Scientist: The target is a dual specificity protein phosphatase from Otomorpha.

Target sequence: MAAGRNKRKEYLSVKDLEKVLDSCTLDLHQIDEVWPNLYISNVRIAQNRTTLQRLGITHILNAAHSKRGSIGDQNFYGTSFVYCGIPAEDSSHFDLDVYFRPAADFIHKGLKTADGKVLVHCIMGMSRSSSLVLAYLMLYHHMSLRSAIQRLVQKRAIYPNRNFLALLLDLDLQLKRKRKTCILL

Starting minibinder: EEALYRALTAADAPLAREIMEALRAGLSKREFERLFLRLYRRVRKWASDEGTPEAFQIHENFQIIFLEVNQ

This is the structural model for those sequences.
Amino acid sequence: MAAGRNKRKEYLSVKDLEKVLDSCTLDLHQIDEVWPNLYISNVRIAQNRTTLQRLGITHILNAAHSKRGSIGDQNFYGTSFVYCGIPAEDSSHFDLDVYFRPAADFIHKGLKTADGKVLVHCIMGMSRSSSLVLAYLMLYHHMSLRSAIQRLVQKRAIYPNRNFLALLLDLDLQLKRKRKTCILL
Amino acid sequence: EEALYRALTAADAPLAREIMEALRAGLSKREFERLFLRLYRRVRKWASDEGTPEAFQIHENFQIIFLEVNQ
């Protein structure tokens, strides 16, 4: 039973979101442009500086900073790229939400830079990185979580873990509460 | 493949790698990547149901092995 909100949105669950994720029929690519000038990739492409330069990538957000399989850091990229590292774990207990706004701010700044192109990656580009990009779309483009997921699954096979989906649902509720207040005024 | 799933969830990394290498040799790159995507979703759900650090480490190791084999 909904507590004074849209019943459909009040009942949206991690399982409902997983159904949307499971509807994706895309093959897994190494890198995809998921939003204008915004890319998600696996760690192999992210560590291929020649490919990134060819694509015109200017900003790198590494959501697996200092994690096994990920060697990227500011030293690795030097001055050729603006780098931000987030030491996220793809686990049931990592508090990724503390990074939602800082990551979104970094992505936004990169996309506002002249000729800016932003890469967000983790190991496979499916869970940590996709969760940060979803948060960006929600914070800066005012998309509902469901809409943001529907947009991303058209571009890349993503699969945020259940913990991250729950954290994103909490953000979605907070943002819906704020929008509802503004509209009523 | 079921044999790979069982090796992964039993934490038998050497066997999982051996099976993954055999699958890569016998499948096209695209077929191997599609197999990975199906197993990724399945192993992720298994790890979430287990909820232990070891289960998530198994899932992470699976991803790393895949990237190494799929070069």
């Amino acid at each position: 039973m909904a507590a004074g909100r849209n019943k459909r949105k009040e009942y949206l669950s991690v399982k409902d979101l997983e159904k949307v994720l499971d509807s994706c029929t895309l093959d897994l690519h190494q890198i995809d442009e998921v939003w204008p000038n915004l890319y998600i990739s696996n760690v192999r492409i992210a560590q291929n500086r020649t490919t990134l330069q060819r694509l015109g990538i200017t900003h790198i957000l590494n959501a697996a900073h200092s994690k096994r399989g990920s060697i990227g850091d500011q030293n690795f990229y030097g001055t050729s790229f603006v780098y931000c590292g987030i030491p996220a774990e793809d686990s049931s207990h990592f508090d990724l939400d503390v990074y939602f706004r800082p990551a979104a701010d970094f992505i936004h700044k990169g996309l506002k830079t002249a000729d800016g192109k932003v890469l967000v990656h983790c190991i496979m580009g499916m869970s940590r990185s996709s969760s940060l990009v979803l948060a960006y779309l929600m914070l800066y483009h005012h998309m509902s979580l469901r809409s943001a997921i529907q947009r991303l699954v058209q571009k890349r096979a993503i699969y945020p873990n259940r913990n991250f989906l729950a954290l994103l649902l909490d953000l979605d509720l907070q943002l819906k509460r704020k929008r509802k207040t503004c509209i009523l005024l | 493949e079921e044999a790979l799933y069982r090796a992964l969830t039993a934490a038998d990394a050497p066997l999982a790698r051996e099976i993954m290498e055999a699958l890569r040799a016998g499948l096209s790159k695209r077929e191997f990547e599609r197999l990975f995507l199906r197993l990724y979703r399945r192993v992720r759900k298994w790890a979430s149901d287990e909820g232990t650090p070891e289960a998530f480490q198994i899932h992470e190791n699976f991803q790393i092995i895949f990237l190494e084999v799929n070069q």

All structures and binding effects here are model predictions, and experiments might show something different.

What does editing the binder's serine 48 to asparagine do?

Colleague: That mutant is superior by the score and becomes the current lead. Neither side chain, on helix 3, makes steady contact with the target, so the contacts leave the gain unexplained.

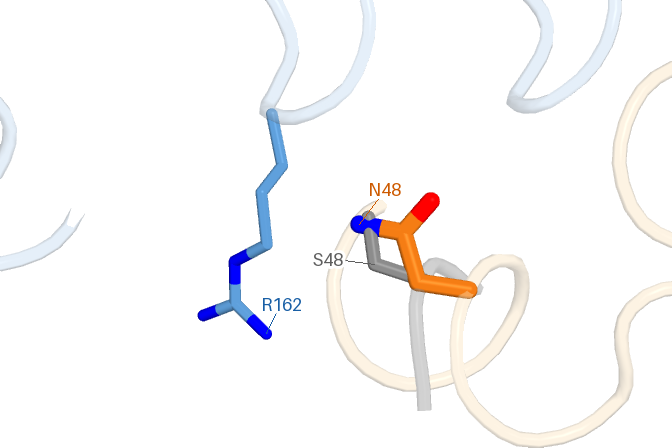
Serine 48 to asparagine near target Arg162, with the old side chain gray, the new one orange and target residues blue. The close-ups each come from a single predicted structure, whose polar contacts are dashed; the text counts only contacts that most of the models share.

Scientist: And arginine 44 to glutamine, on the same helix?

Colleague: By the score it is superior, so it carries forward. Arginine hydrogen-bonds to the backbone of target Tyr159 and Pro160. Glutamine keeps the Tyr159 bond and still rests against Tyr159 and Asn161. Binder Lys45 gains a hydrogen bond to Tyr159, and binder Leu37 reaches target Ala157. A shorter, neutral side chain may let its neighbors settle closer.

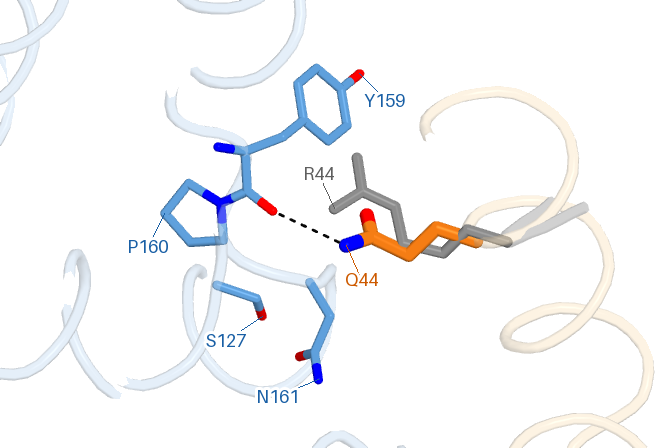
Arginine 44 to glutamine, with target Ser127, Tyr159, Pro160 and Asn161.

Scientist: What about alanine 16 to methionine with methionine 20 to leucine?

Colleague: The pair is superior by the score, and both join the current lead. These helix 2 positions have no steady target contact before or after. Elsewhere, binder Glu60 gains a salt bridge to target Arg68, while binder Leu67 gains packing on target Ile123 but loses a backbone hydrogen bond. The effect may travel through the binder's fold, and neither edit can be credited alone.

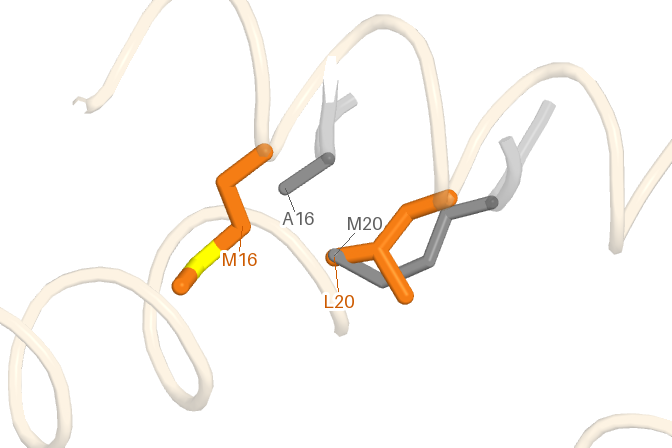
Alanine 16 to methionine and methionine 20 to leucine, with no target residue close enough to draw.

Scientist: Suppose leucine 37 goes to serine and glutamine 57 to tyrosine.

Colleague: The score is about level, so the current lead stays. Leucine sits against target Asp27, Leu28, Met126 and Ala157, whereas little serine only grazes Leu28. On helix 4, tyrosine lies against target Arg68, which glutamine hardly reaches. A loss and a gain might be cancelling.

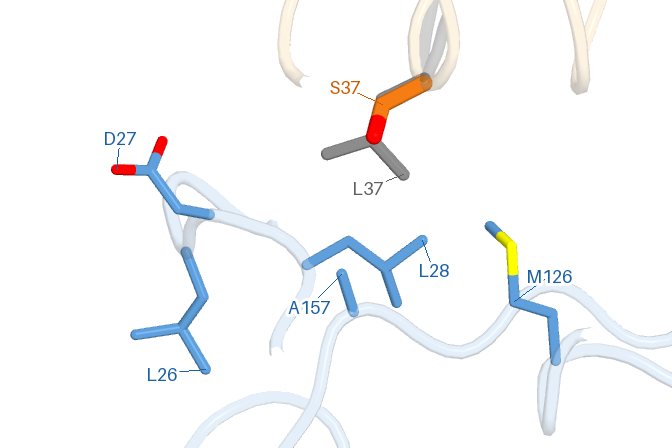
Leucine 37 to serine, with target Asp27, Leu28, Met126 and Ala157.

Scientist: How does phenylalanine 36 to leucine fare?

Colleague: It is far inferior by the score and is dropped. Both residues contact target Met124 from helix 3, but the surroundings shift. Binder His59 loses its hydrogen bond to target Asp90, binder Phe66 leaves target Leu28, and binder Glu60 switches from target Arg68 to Arg128. The larger, flat ring plausibly supports the way helices 3 and 4 meet the target.

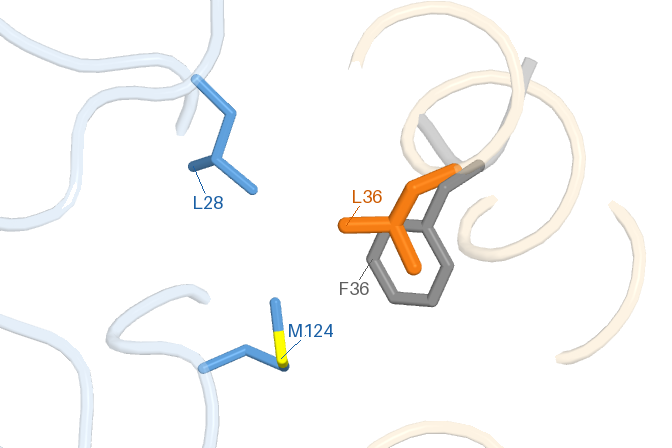
Phenylalanine 36 to leucine, with target Leu28 and Met124.

Scientist: And arginine 30 to glutamine together with asparagine 61 to glycine?

Colleague: This mutant comes out inferior by the score, so neither edit stays. Position 30 trades a salt bridge with target Asp27 for a hydrogen bond. Position 61 loses its hydrogen bond to target Arg68, and binder Glu60's salt bridge there goes too. Glycine can also loosen a helix, though this pairing cannot assign the blame.

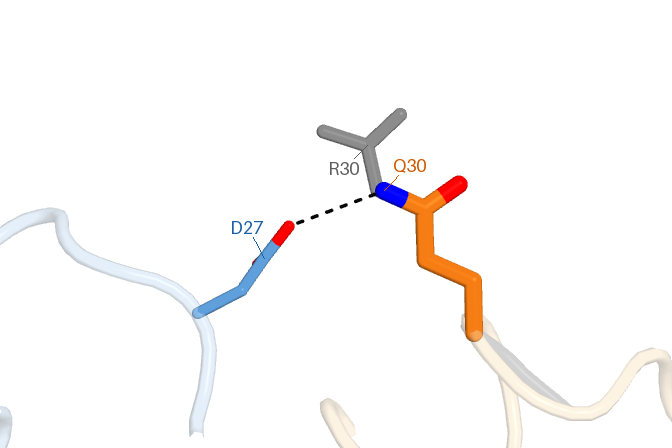
Arginine 30 to glutamine, with target Asp27.

Scientist: What happens with arginine 41 to lysine plus phenylalanine 66 to aspartate?

Colleague: They leave the score much the same, and neither is kept. Lysine holds the contact with target Tyr159 but misses Asp22. On helix 4, phenylalanine covers target Leu28 and Met124, while aspartate merely brushes Met124. New packing by binder Asn48 and His59 may compensate for that lost hydrophobic contact.

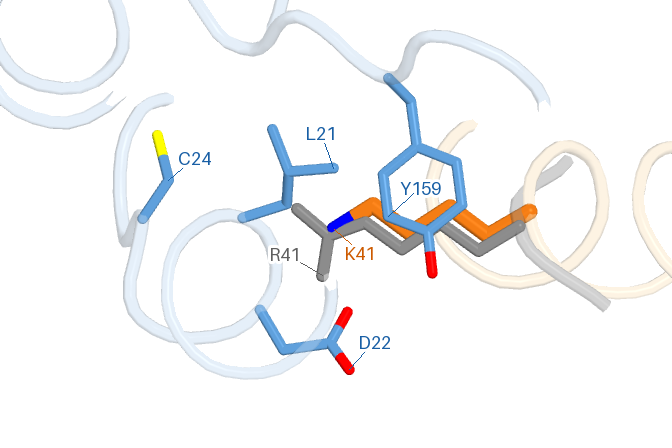
Arginine 41 to lysine, with target Asp22 and Tyr159.

Scientist: What about arginine 30 to asparagine?

Colleague: It roughly ties the current lead, which stands. The salt bridge to target Asp27 disappears, and asparagine finds no steady partner. Binder Arg34 now lies against Asp27 and may suffice. That points toward Gly61 as the problem in the earlier pair, without proving it.

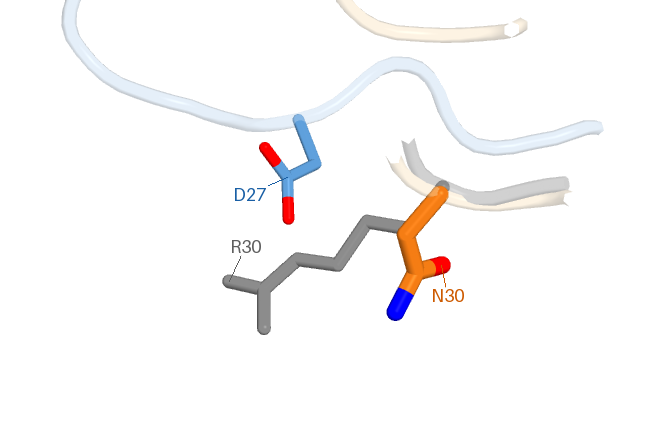
Arginine 30 to asparagine, with target Asp27.

Scientist: And glutamine 71 to asparagine, at the binder's tail?

Colleague: There is no real change by the score, so glutamine remains. Asparagine nestles against target Arg44, which glutamine only skims, but a contact from a probably mobile chain end may be worth little.

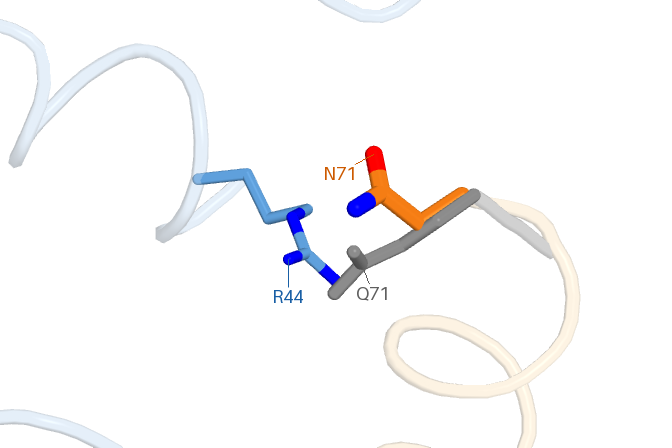
Glutamine 71 to asparagine, with target Arg44.

Scientist: Does phenylalanine 56 to histidine matter?

Colleague: The score hardly moves, and the edit is left out. From helix 4, phenylalanine leans on target Asp90 and Ser91, while histidine touches them and Glu89 only lightly. A hydrophobic ring probably gains little from this polar loop.

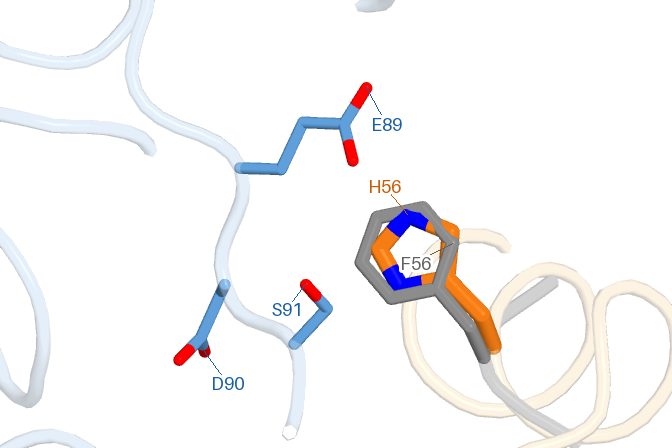
Phenylalanine 56 to histidine, with target Glu89, Asp90 and Ser91.

Scientist: How about arginine 41 to asparagine?

Colleague: It is comparable by the score, so arginine stays. Like lysine, asparagine keeps target Tyr159 and gives up Asp22. Neither length nor positive charge seems essential here.

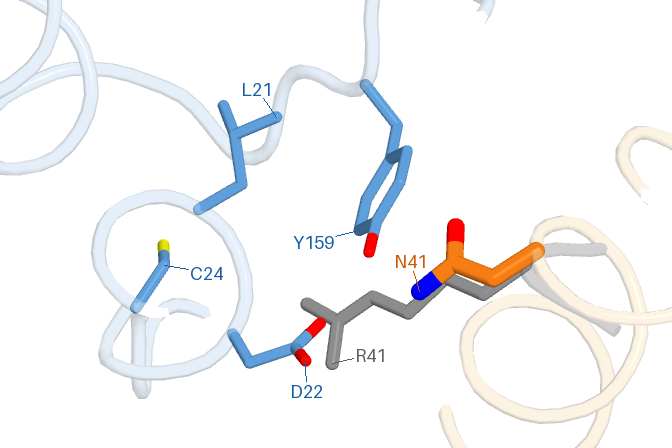
Arginine 41 to asparagine, with target Asp22 and Tyr159.

Scientist: And glutamine 71 to tryptophan?

Colleague: The result is about even, leaving the current lead in place. Despite its bulk, tryptophan only grazes target Arg44, as glutamine does. Binder Leu67 regains a backbone hydrogen bond to that arginine, without evident benefit.

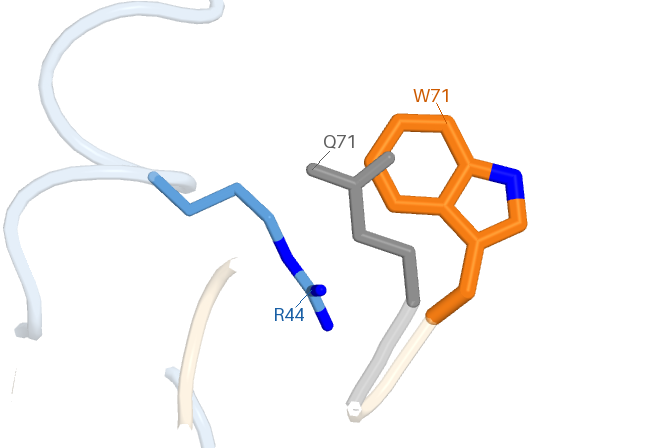
Glutamine 71 to tryptophan, with target Arg44.

Scientist: What does aspartate 49 to methionine do?

Colleague: By the score it is neither superior nor inferior, and it is not adopted. Aspartate, on helix 3, forms a salt bridge with target Arg162, while methionine has no lasting contact. Charge pairs often add little when water competes for both partners, which may apply here.

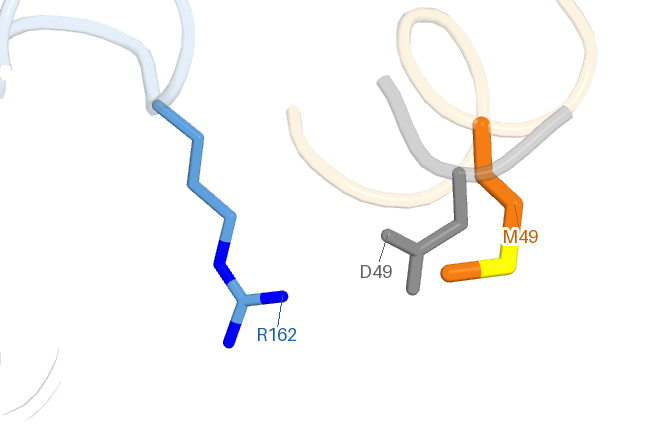
Aspartate 49 to methionine, with target Arg162.

Scientist: And isoleucine 64 to phenylalanine, on helix 4?

Colleague: The two are about equal by the score, so isoleucine stays. It contacts target Arg68 and Gly69, whereas the ring turns to target Ile71 and Ile123. Binder Glu60 and Asn61 both lose their polar bonds to Arg68, a cost the new hydrophobic packing may offset.

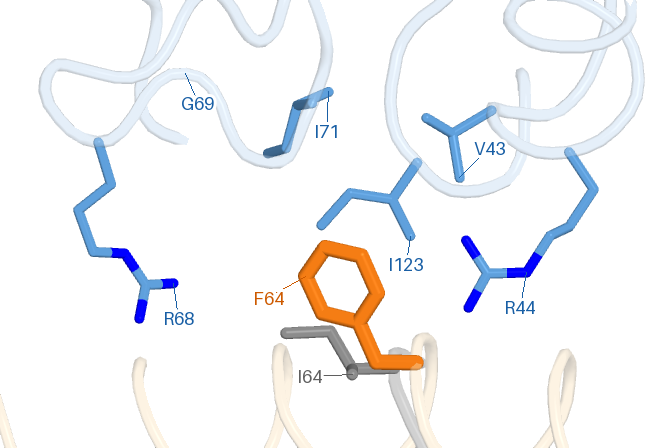
Isoleucine 64 to phenylalanine, with target Arg68, Gly69, Ile71 and Ile123.

Scientist: What about phenylalanine 66 to methionine?

Colleague: The score is essentially unchanged, and the current lead holds. Methionine loses target Leu28 and scarcely meets Met124. Together with the aspartate mutant, this suggests the ring at 66 is dispensable.

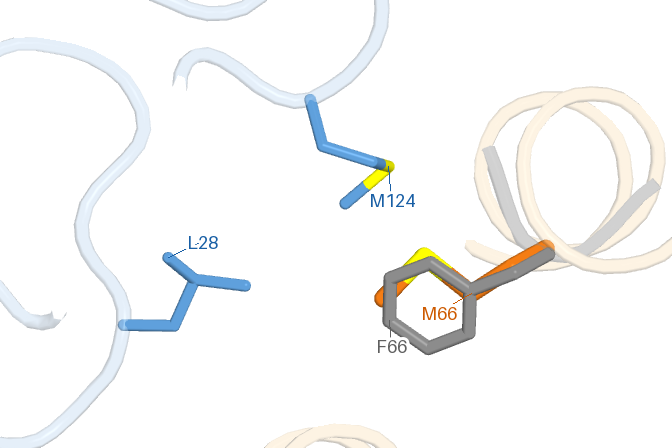
Phenylalanine 66 to methionine, with target Leu28 and Met124.

Scientist: And lysine 45 to phenylalanine?

Colleague: It lands about level by the score and is not kept. Lysine forms a salt bridge with target Asp22 and a hydrogen bond to Tyr159, but sits near the like charge of Arg162. Phenylalanine retains only packing on Arg162, so relief from repulsion may balance the lost bonds.

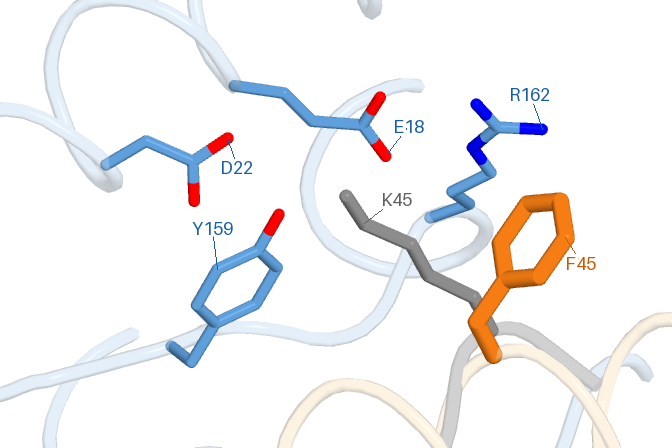
Lysine 45 to phenylalanine, with target Asp22, Tyr159 and Arg162.

Scientist: Which design is best overall?

Colleague: The one carrying Met16, Leu20, Gln44 and Asn48. It is far superior to the start by the score, and its interface is predicted with confidence.

Final sequence: EEALYRALTAADAPLMREILEALRAGLSKREFERLFLRLYRRVQKWANDEGTPEAFQIHENFQIIFLEVNQ

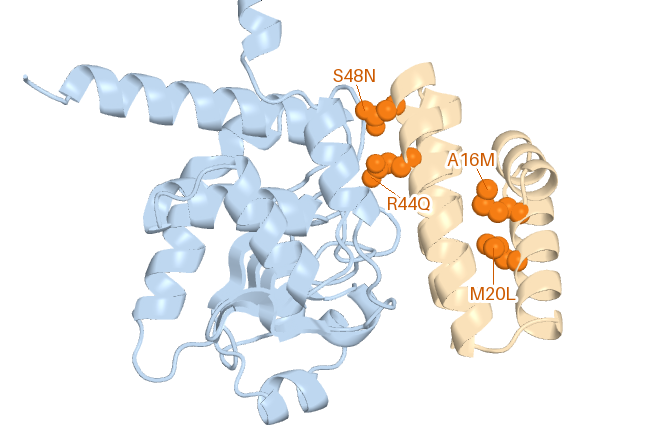
The final complex, with the target pale blue, the binder pale orange and side chains that differ from the start as orange spheres.

Scientist: So what does this target want from a binder?

Colleague: The predictions favor helices 3 and 4 covering target Leu28, Met124, Met126 and Tyr159. Binder Phe36 is the clearest requirement, since even leucine serves poorly there. Binder Leu37, Tyr40, Gln63 and Leu67 supply further packing, though none is edited in isolation. At binder position 44, neutral glutamine is favored over arginine for bonding to the target's backbone. Asn48 and the Met16 and Leu20 pair also help, for less clear reasons.

Around the edges, binder Arg30 and Arg34 meet target Asp27, and binder Glu60 and Asn61 meet target Arg68. Individual salt bridges look expendable, and binder positions 30, 41, 45, 49, 56, 64, 66 and 71 each tolerate a substitution without improving. The predictions argue against shrinking Phe36 and against combining Gln30 with Gly61.